The target is a STAS/SEC14 domain-containing protein from Hymenobacter, taken here as the sequence: MIYHSPEHNYLLAEWRGHHDSESARLGCQRLLQEVYKTGSKRLLNDSSEVFGEWKELAAWIGATFIPQLQQAGIEAIAWVNAMDWPARSCVASSVHHTPHPVVTIFDFDQLEEARHWLQAGS

The binder is a nanobody (VHH), with the starting sequence: EVQLVESGGGLVQPGGSLTLSCAASGFTIALNPMAWYRQAPGKKRELVAFIKGSGRTTYMDSVKGRFTISRDNAKNSVYLQMNSLRAEDTAVYYCAAYDKATYEYSWGQGTLVTVSS

The two are predicted to dock like this:
């Protein structure tokens, strides 16, 4: 689910349920389309309730997809980490492969801290 | 030192029930998330159920409606009630504690659940 908050000027991406490399790639494609559509500069990426793993895609997310978001205008990403252990490893891998720091990780119970951080940095 | 001790595993017929227990020591479970994971032979360890410090629970789809995670903060323990057990529920079940101070998981030794005719 992707929500645009005009009042707070950020995109919220909510990921829920089981994900693998294919479903994660489809979600990434939809998110990039929404960034272009809305012109948003800030992204709240809530992966707190994601289960599963996408090891094959994790490097691509960091090395290719996040730079694509930056080229589309994203300047800050608050990534709320997953509670599920294998998903946490994929998040760490994606951040490790990101060439320019744009992502700040918040833990799965820190969604409101992440939201405030994005709002304060505007 | 965090120690998690699981108990309650065993052999059960399909359709049966088991209650798993996890006693924590060296760690106060109140306000901290707790979870049950399982690992079947030849498979990766997977999340079964998660309970947040708030008491909110999350379950994998295949166990929703059959399994219930709960906590007893006074006994420093977490439980997994497993009903309507199926052969595919056969696994070693691990108690896991998330330490919000260190952002790390601690694991028990596991308890074997076998669902077989």
């Amino acid at each position: 689910m992707i929500y645009h908050s005009p009042e707070h000027n950020y995109l919220l991406a909510e990921w829920r349920g089981h994900h693998d490399s294919e479903s994660a790639r489809l979600g990434c494609q939809r998110l990039l389309q929404e960034v272009y559509k809305t012109g948003s500069k800030r992204l709240l990426n809530d992966s707190s309730e994601v289960f599963g793993e996408w090891k094959e895609l994790a490097a691509w997310i960091g090395a290719t997809f996040i730079p694509q978001l930056q080229q589309a205008g994203i300047e800050a990403i608050a990534w709320v980490n997953a509670m599920d252990w294998p998903a946490r490893s994929c998040v760490a891998s994606s951040v490790h492969h990101t060439p320019h720091p744009v992502v700040t990780i918040f833990d799965f119970d820190q969604l409101e801290e992440a939201r405030h951080w994005l709002q304060a940095g505007s | 030192e965090v120690q998690l001790v699981e108990s309650g595993g065993g052999l059960v017929q399909p359709g049966g029930s088991l209650t798993l227990s996890c006693a924590a020591s060296g760690f106060t479970i109140a306000l901290n998330p707790m979870a049950w994971y399982r690992q079947a032979p030849g498979k990766k360890r997977e999340l079964v159920a998660f309970i947040k410090g708030s008491g909110r629970t999350t379950y994998m789809d295949s166990v929703k409606g059959r399994f219930t995670i709960s906590r007893d903060n006074a006994k420093n323990s977490v439980y997994l009630q497993m009903n309507s057990l199926r052969a595919e529920d056969t696994a070693v079940y691990y108690c896991a504690a998330y330490d919000k101070a260190t952002y790390e998981y601690s694991w028990g030794q596991g308890t074997l659940v076998t669902v077989s005719s």

The site comprises target residues W85, P86 and R88, which are helical, and E49, F51, E53, M83, D84, D107, F108, D109 and Q110, which lie in loops. Residues are numbered sequentially along each chain, not by an antibody convention. Every structure and outcome described here is a computational prediction, not a laboratory measurement. Each trial is made from the best design so far and compared with it. Initially this is the starting design, which cannot be placed on the target with confidence.

Trial 1 combines F50Q in CDR2 with Y103F in CDR3, and per the model these edits probably lower affinity for the target. One replaces an aromatic ring with a polar amide, and the other removes a hydroxyl. Neither this variant nor the starting design has a reliable placement, so contacts cannot explain the decline.

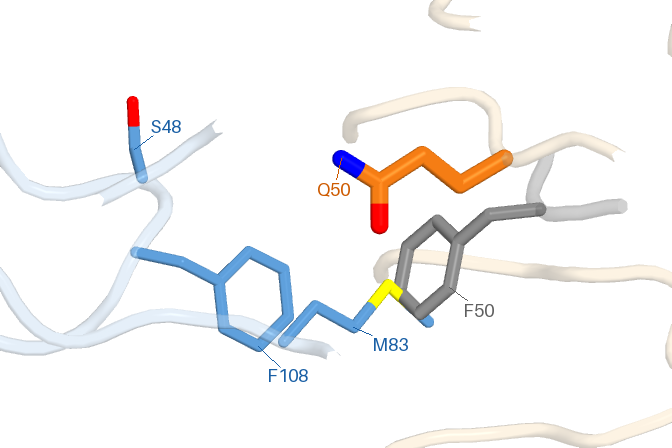
The F50Q edit is shown with the old side chain in gray, the new one in orange, and target residues S48, M83 and F108 in blue. Dashes in these pictures mark polar contacts in a single prediction; some don't hold up in repeat predictions, and the text doesn't count them.

In trial 2, the sequence containing R56Y in CDR2 and Y98R in CDR3 is predicted to bind more loosely. In effect, a positive charge and an aromatic ring change places between the two loops. The binding mode remains uncertain, and the loss cannot be traced to either edit.

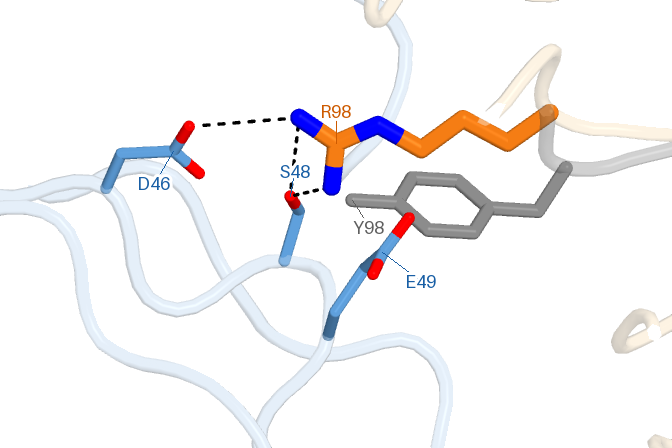
Y98R is shown with target residues D46, S48 and E49, with the old binder laid onto the new pose.

With F50I and the CDR3 edit K100T installed in trial 3, the nanobody is expected to prove an inferior binder. A ring and a long cationic side chain both give way to shorter, branched residues. Again there is no dependable interface to interpret, and the starting design is retained.

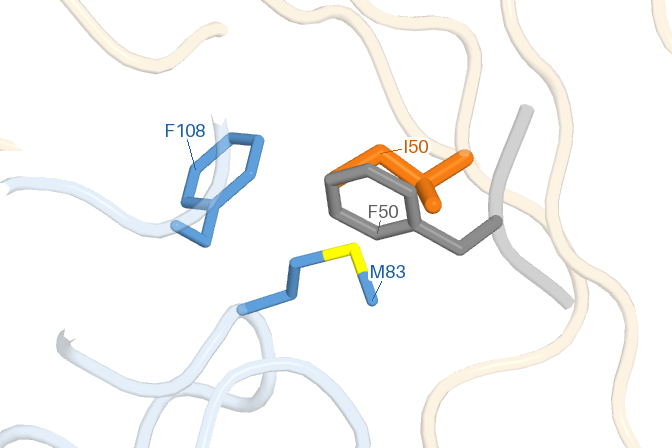
F50I is shown with target residues M83 and F108.

Following Y98W and Y103R in trial 4, the target is predicted to be bound about as well as by the starting design. A defined interface nevertheless appears. The binder's W98 lies against target R88, D107 and F108, while its R103 only grazes R88 and D107. A broad ring plausibly suits the flat arginine and phenylalanine surfaces, but these contacts bring no clear advantage, and the edits are not kept.

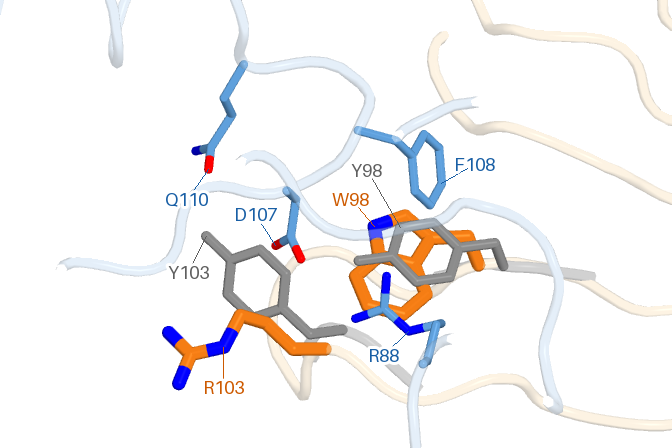
Y98W and Y103R are shown with target residues R88, D107, F108 and Q110.

Trial 5 pairs P33I in CDR1 with Y105F in CDR3, which according to the model probably lowers affinity. The edits remove proline's constraint on the backbone and a tyrosine hydroxyl, adding no polar side chain. Without a trustworthy placement before or after, the cause remains open.

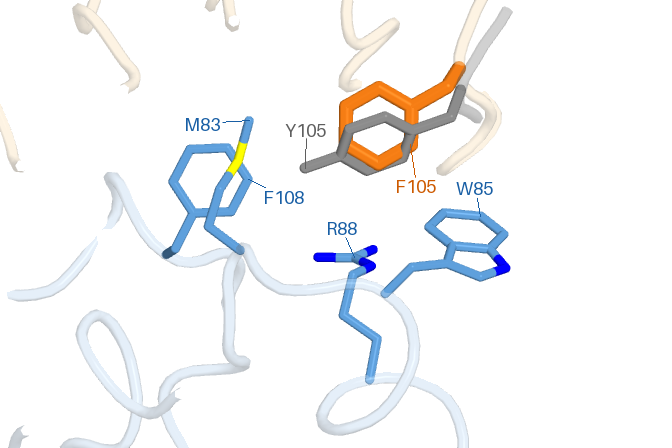
Y105F is shown with target residues M83, W85, R88 and F108.

In trial 6, the sequence containing P33Y and Y103K is predicted to bind more tightly. The previously unplaced nanobody now adopts a defined position, in which its Y33 rests against target F108 and D109 and hydrogen-bonds to D109. Its K103 makes only marginal contact with target R88 and D107. Tyrosine seems well matched to its neighbours, offering a ring to the phenylalanine and a hydrogen-bond donor to the aspartate, although the trial does not separate the two edits. Both are carried forward.

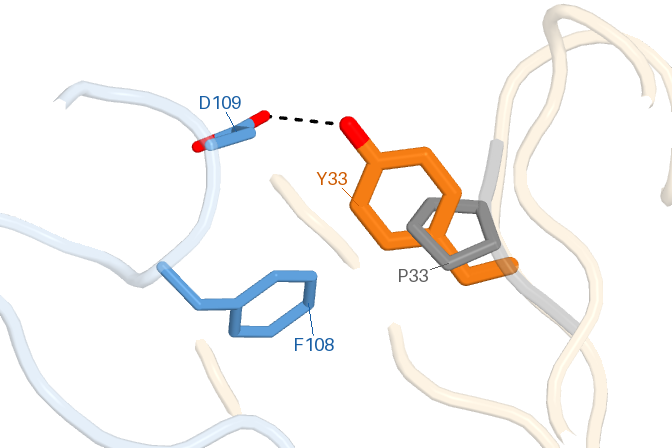
P33Y is shown with target residues F108 and D109.

With F50Y and Y105W installed in trial 7, the nanobody is expected to be a far poorer binder. Beforehand, its F50 sits against target M83 and F108, and its Y105 contacts target W85 while hydrogen-bonding to the backbone of M83. Afterwards, no reliable placement remains. A hydroxyl may be unwelcome in the nonpolar contact at position 50, and tryptophan may be unable to reproduce the hydrogen-bond geometry at 105.

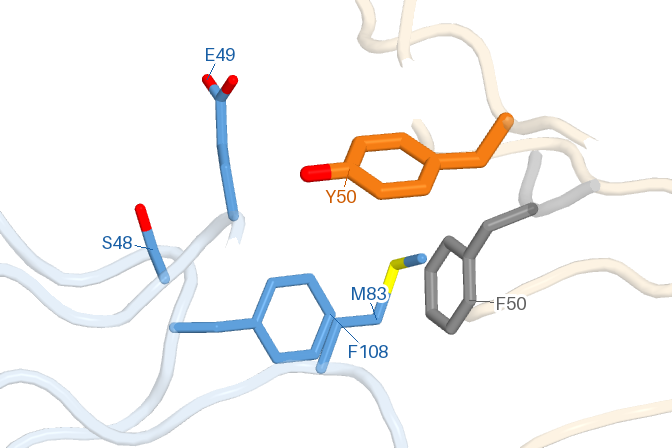
F50Y is shown with target residues S48, E49, M83 and F108.

Following K52E in CDR2 and Y98F in trial 8, predicted binding is much worse than for the best design so far. There, binder K52 leans on target F108, while binder Y98 hydrogen-bonds to target R88 and D107 and lies against R88 and F108. The variant has no settled binding mode. Phenylalanine lacks the hydrogen-bonding hydroxyl, and glutamate brings negative charge toward an acidic loop, so either edit could be responsible.

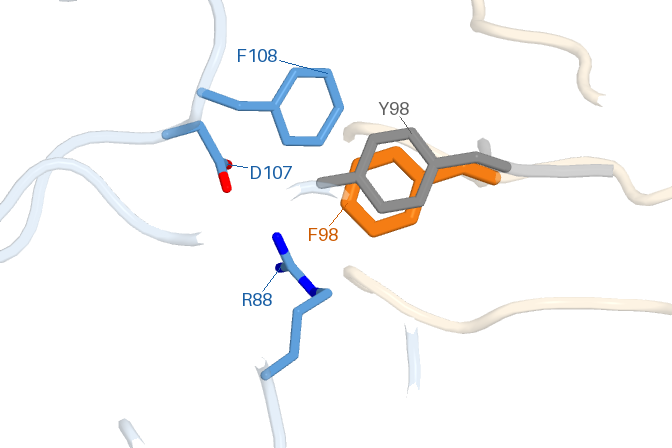
Y98F is shown with target residues R88, D107 and F108.

Trial 9 introduces Y33V and the CDR2 edit T58S, which per the model probably lower affinity sharply. Valine offers neither the ring nor the hydroxyl that Y33 presents to target F108 and D109. Serine lacks the methyl group of T58, which contacts target F51 and M83. The placement becomes uncertain, perhaps because two contacting side chains shrink at once.

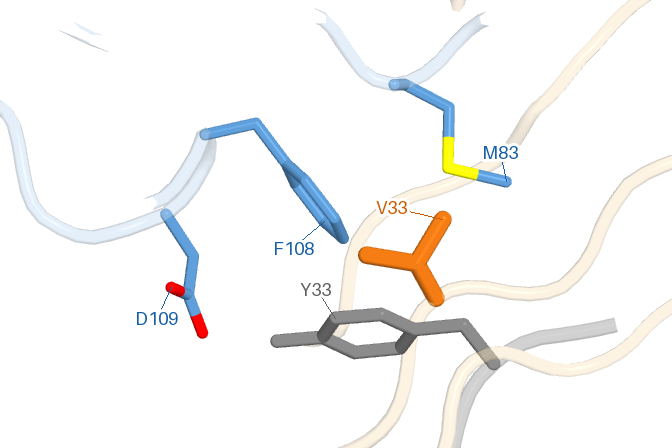
Y33V is shown with target residues M83, F108 and D109.

In trial 10, the sequence containing K52Y and T58V is computed to bind more tightly. Whereas K52 reaches only target F108, Y52 covers both M83 and F108. The binder's V58 keeps threonine's contacts with target F51 and M83, with a methyl in place of the hydroxyl. Both changes plausibly improve the match to this hydrophobic patch. Elsewhere, binder R56 gains a salt bridge with target E49, and binder K103 a backbone hydrogen bond to target R88. This variant becomes the best design so far.

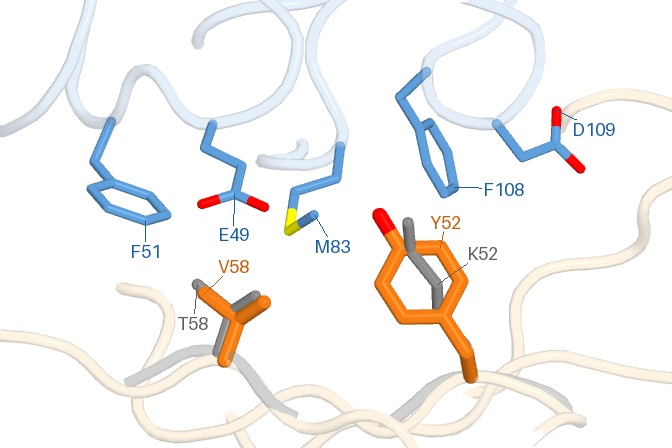
K52Y and T58V are shown with target residues E49, F51, M83, F108 and D109.

With Y98R and K100S installed in trial 11, the nanobody is predicted to prove a markedly inferior binder. Its K100 only brushes target D109, whereas its Y98 engages target R88, D107 and F108, and with both replaced the interface is no longer well defined. Losing the ring and setting a positive charge beside target R88 is a plausible cause, though a contribution from K100S cannot be excluded.

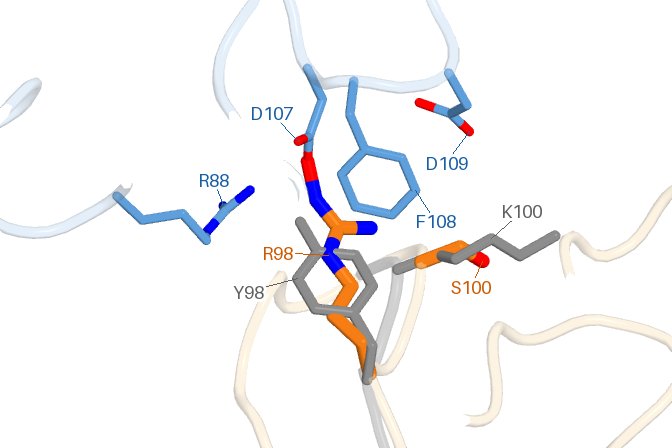
Y98R and K100S are shown with target residues R88, D107, F108 and D109.

Following Y98L and K103I in trial 12, the target is expected to be bound far less well. In the best design so far, binder K103 forms a salt bridge with target D107 in addition to its backbone hydrogen bond to R88, and binder Y98 hydrogen-bonds to the same two residues. Aliphatic side chains can supply neither charge nor hydrogen bonds, which may be why the variant cannot be positioned reliably.

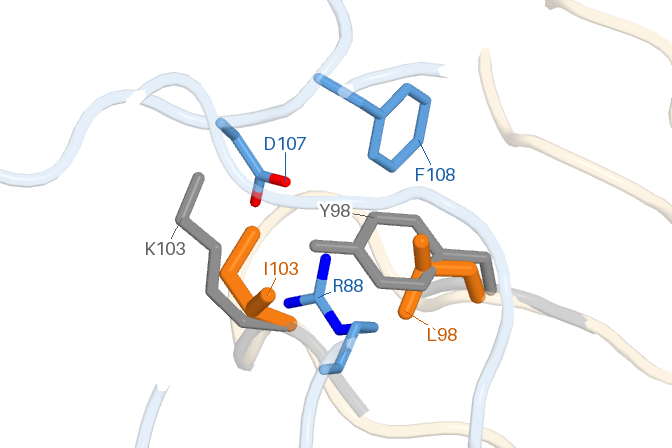
Y98L and K103I are shown with target residues R88, D107 and F108.

Trial 13 combines Y52F, Y59V in CDR2 and K100R, and per the model this probably boosts affinity. The binder's F52 retains the contacts with target M83 and F108, suggesting that the ring suffices there. Position 59 has no persistent target contact before or after. Where K100 only brushes target D109, R100 forms a salt bridge, and the binder's framework residue M60 also gains contact with target F51. Arginine's reach and broad charged group offer an attractive explanation, but the edits are not tested separately. All three are carried forward.

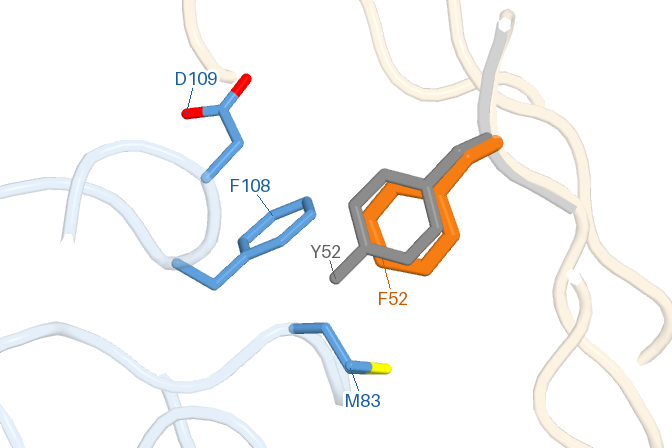
Y52F is shown with target residues M83, F108 and D109.

In trial 14, the sequence containing F50L, V58I and Y105W is predicted to bind far more loosely. All three original residues touch target M83, with F50 also reaching target F108 and Y105 reaching target W85. The variant loses its defined placement. Since the replacements remain hydrophobic, the result suggests that shape, or the hydrogen bond from Y105 to the target backbone, matters beyond nonpolar character alone.

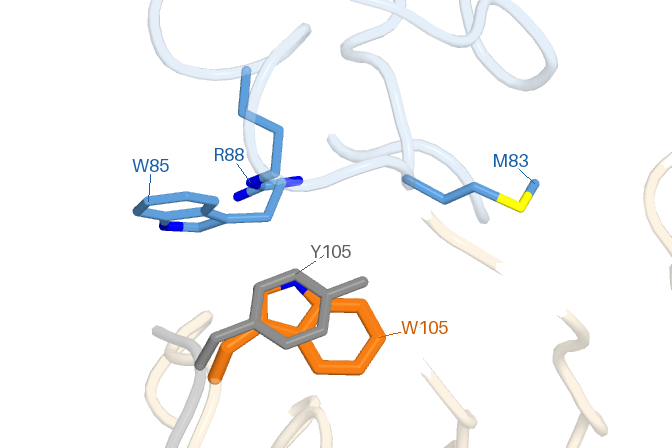
Y105W is shown with target residues M83, W85 and R88.

With F50Y and R56S installed in trial 15, the nanobody is expected to be a much weaker binder. Serine cannot maintain the salt bridge from R56 to target E49, and tyrosine again adds a hydroxyl to the ring that meets target M83 and F108. No dependable binding mode remains, and either change could account for this.

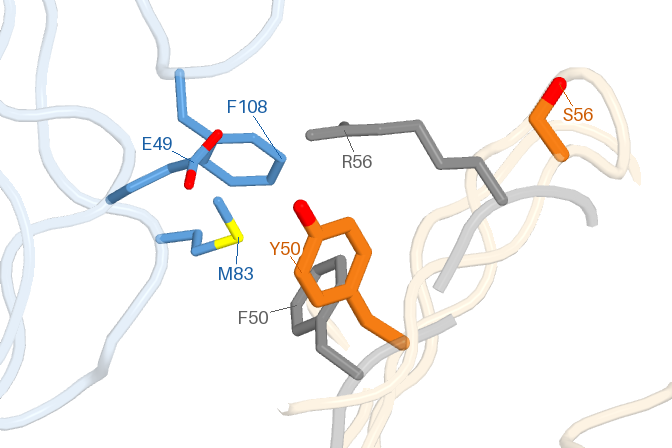
F50Y and R56S are shown with target residues E49, M83 and F108.

Following R56Y and Y98F in trial 16, modelled binding is far worse than for the best design so far. Here the interface stays interpretable. The binder's Y56 only skims target E49, so the salt bridge is gone. Its F98 still lies against target R88 and F108, but the hydrogen bonds to R88 and D107 disappear. Ring contacts apparently cannot make up for these polar interactions, although the cost of each loss is unresolved.

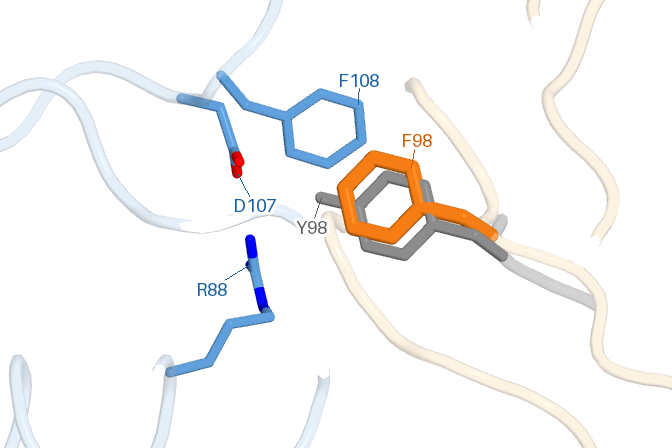
Y98F is shown with target residues R88, D107 and F108.

Trial 17 introduces F50Y, F52E and Y105R, which according to the model probably lower affinity greatly. The two binder phenylalanines originally share target M83 and F108, while Y105 contacts target W85 and the M83 backbone. The edits put a hydroxyl and two charges against largely nonpolar surfaces, and the cost of burying them may explain why the placement becomes unreliable.

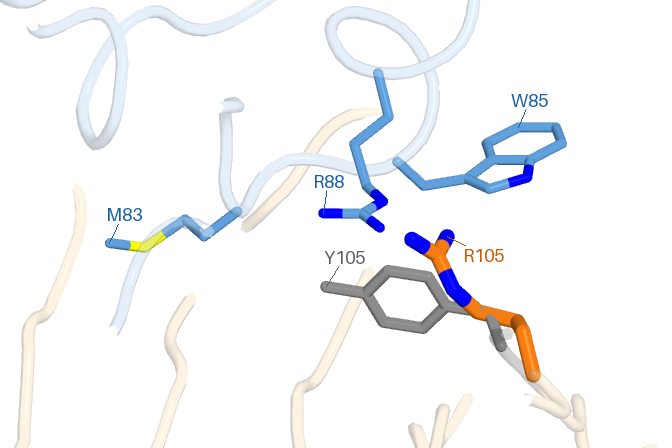
Y105R is shown with target residues M83, W85 and R88, with the variant laid onto the earlier design's pose.

In trial 18, the sequence containing Y98L and R100Y is computed to bind much more loosely. The binder's L98 keeps contact with target F108 but loses R88 and D107, including both hydrogen bonds. Its Y100 makes a glancing contact with target D109 in place of the salt bridge. The result is consistent with CDR3 needing polar partners for this charged part of the site.

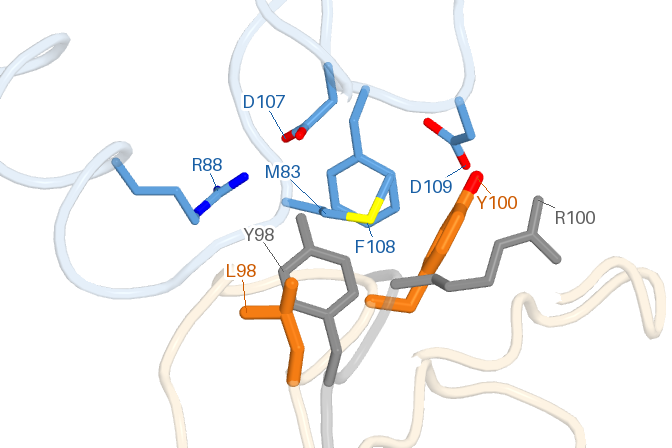
Y98L and R100Y are shown with target residues M83, R88, D107, F108 and D109.

With V58G and V59Y installed in trial 19, the nanobody is predicted to prove a far inferior binder. Glycine gives up valine's contact with target M83, while position 59, restored to tyrosine, still makes no lasting contact. The effects extend further: binder Y33 loses target D109, hydrogen bond included, and meets M83 instead, binder F50 loses target F108, and binder Y105 gains target R88. Removing the side chain at 58 may loosen CDR2 and let the interface shift, though an indirect effect of V59Y is also possible.

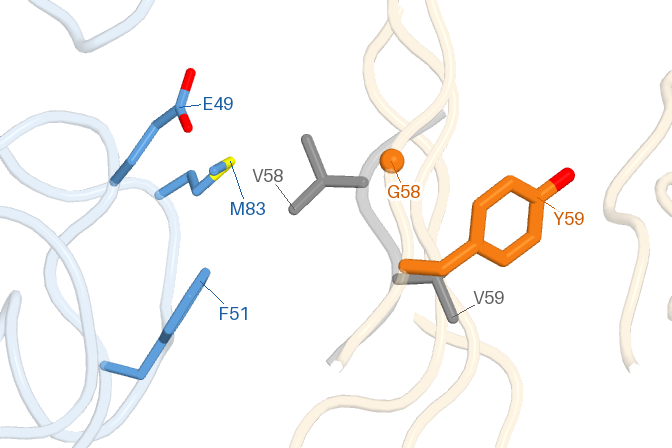
V58G and V59Y are shown with target residues E49, F51 and M83.

The best design overall is that of trial 13, which differs from the start by P33Y, K52F, T58V, Y59V, K100R and Y103K. It is predicted to bind far better than the starting design, through a confidently modelled interface. Its sequence is: EVQLVESGGGLVQPGGSLTLSCAASGFTIALNYMAWYRQAPGKKRELVAFIFGSGRTVVMDSVKGRFTISRDNAKNSVYLQMNSLRAEDTAVYYCAAYDRATKEYSWGQGTLVTVSS

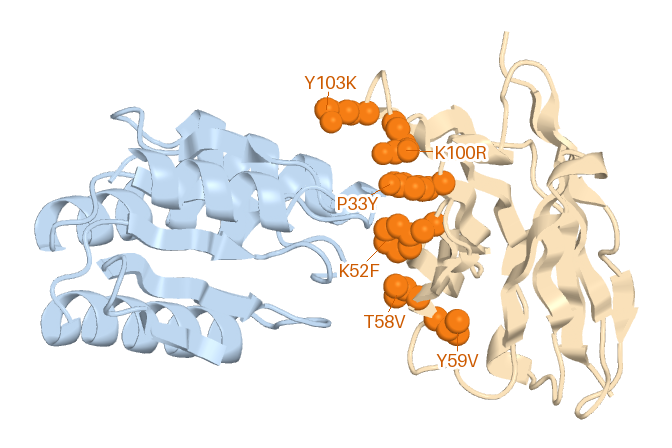
The whole final complex is shown with the target in pale blue, the binder in pale orange, and the side chains that differ from the start as orange spheres.

Taken together, the predictions favor a binder that covers the target's hydrophobic residues and pairs with the charges around them. Target M83 and F108 are met by phenylalanine at binder position 50 and phenylalanine or tyrosine at 52, with valine at 58 adding to the contact with M83. Tyrosines are favored where a ring contact and a hydrogen bond are available together: binder Y33 at target F108 and D109, Y98 at target R88, D107 and F108, and Y105 at target W85 and the M83 backbone. Positive side chains suit the acidic loops, with binder R56, R100 and K103 pairing with target E49, D109 and D107, respectively. The unedited framework completes the interface, as binder Y37 hydrogen-bonds to target D84 and the W85 backbone, Y37 and W107 lie against target W85, K44 pairs with target E53, and L47 and M60 contact target F51.

Because every trial changes several residues, the preferences at individual positions remain inferences. With that reservation, the predictions argue against adding polarity or losing the ring at binder position 50, placing an acid at 52, trimming the side chains at 33 or 58, replacing the tyrosines at 98 or 105 in the established interface, and removing the positive charges at 56, 100 or 103.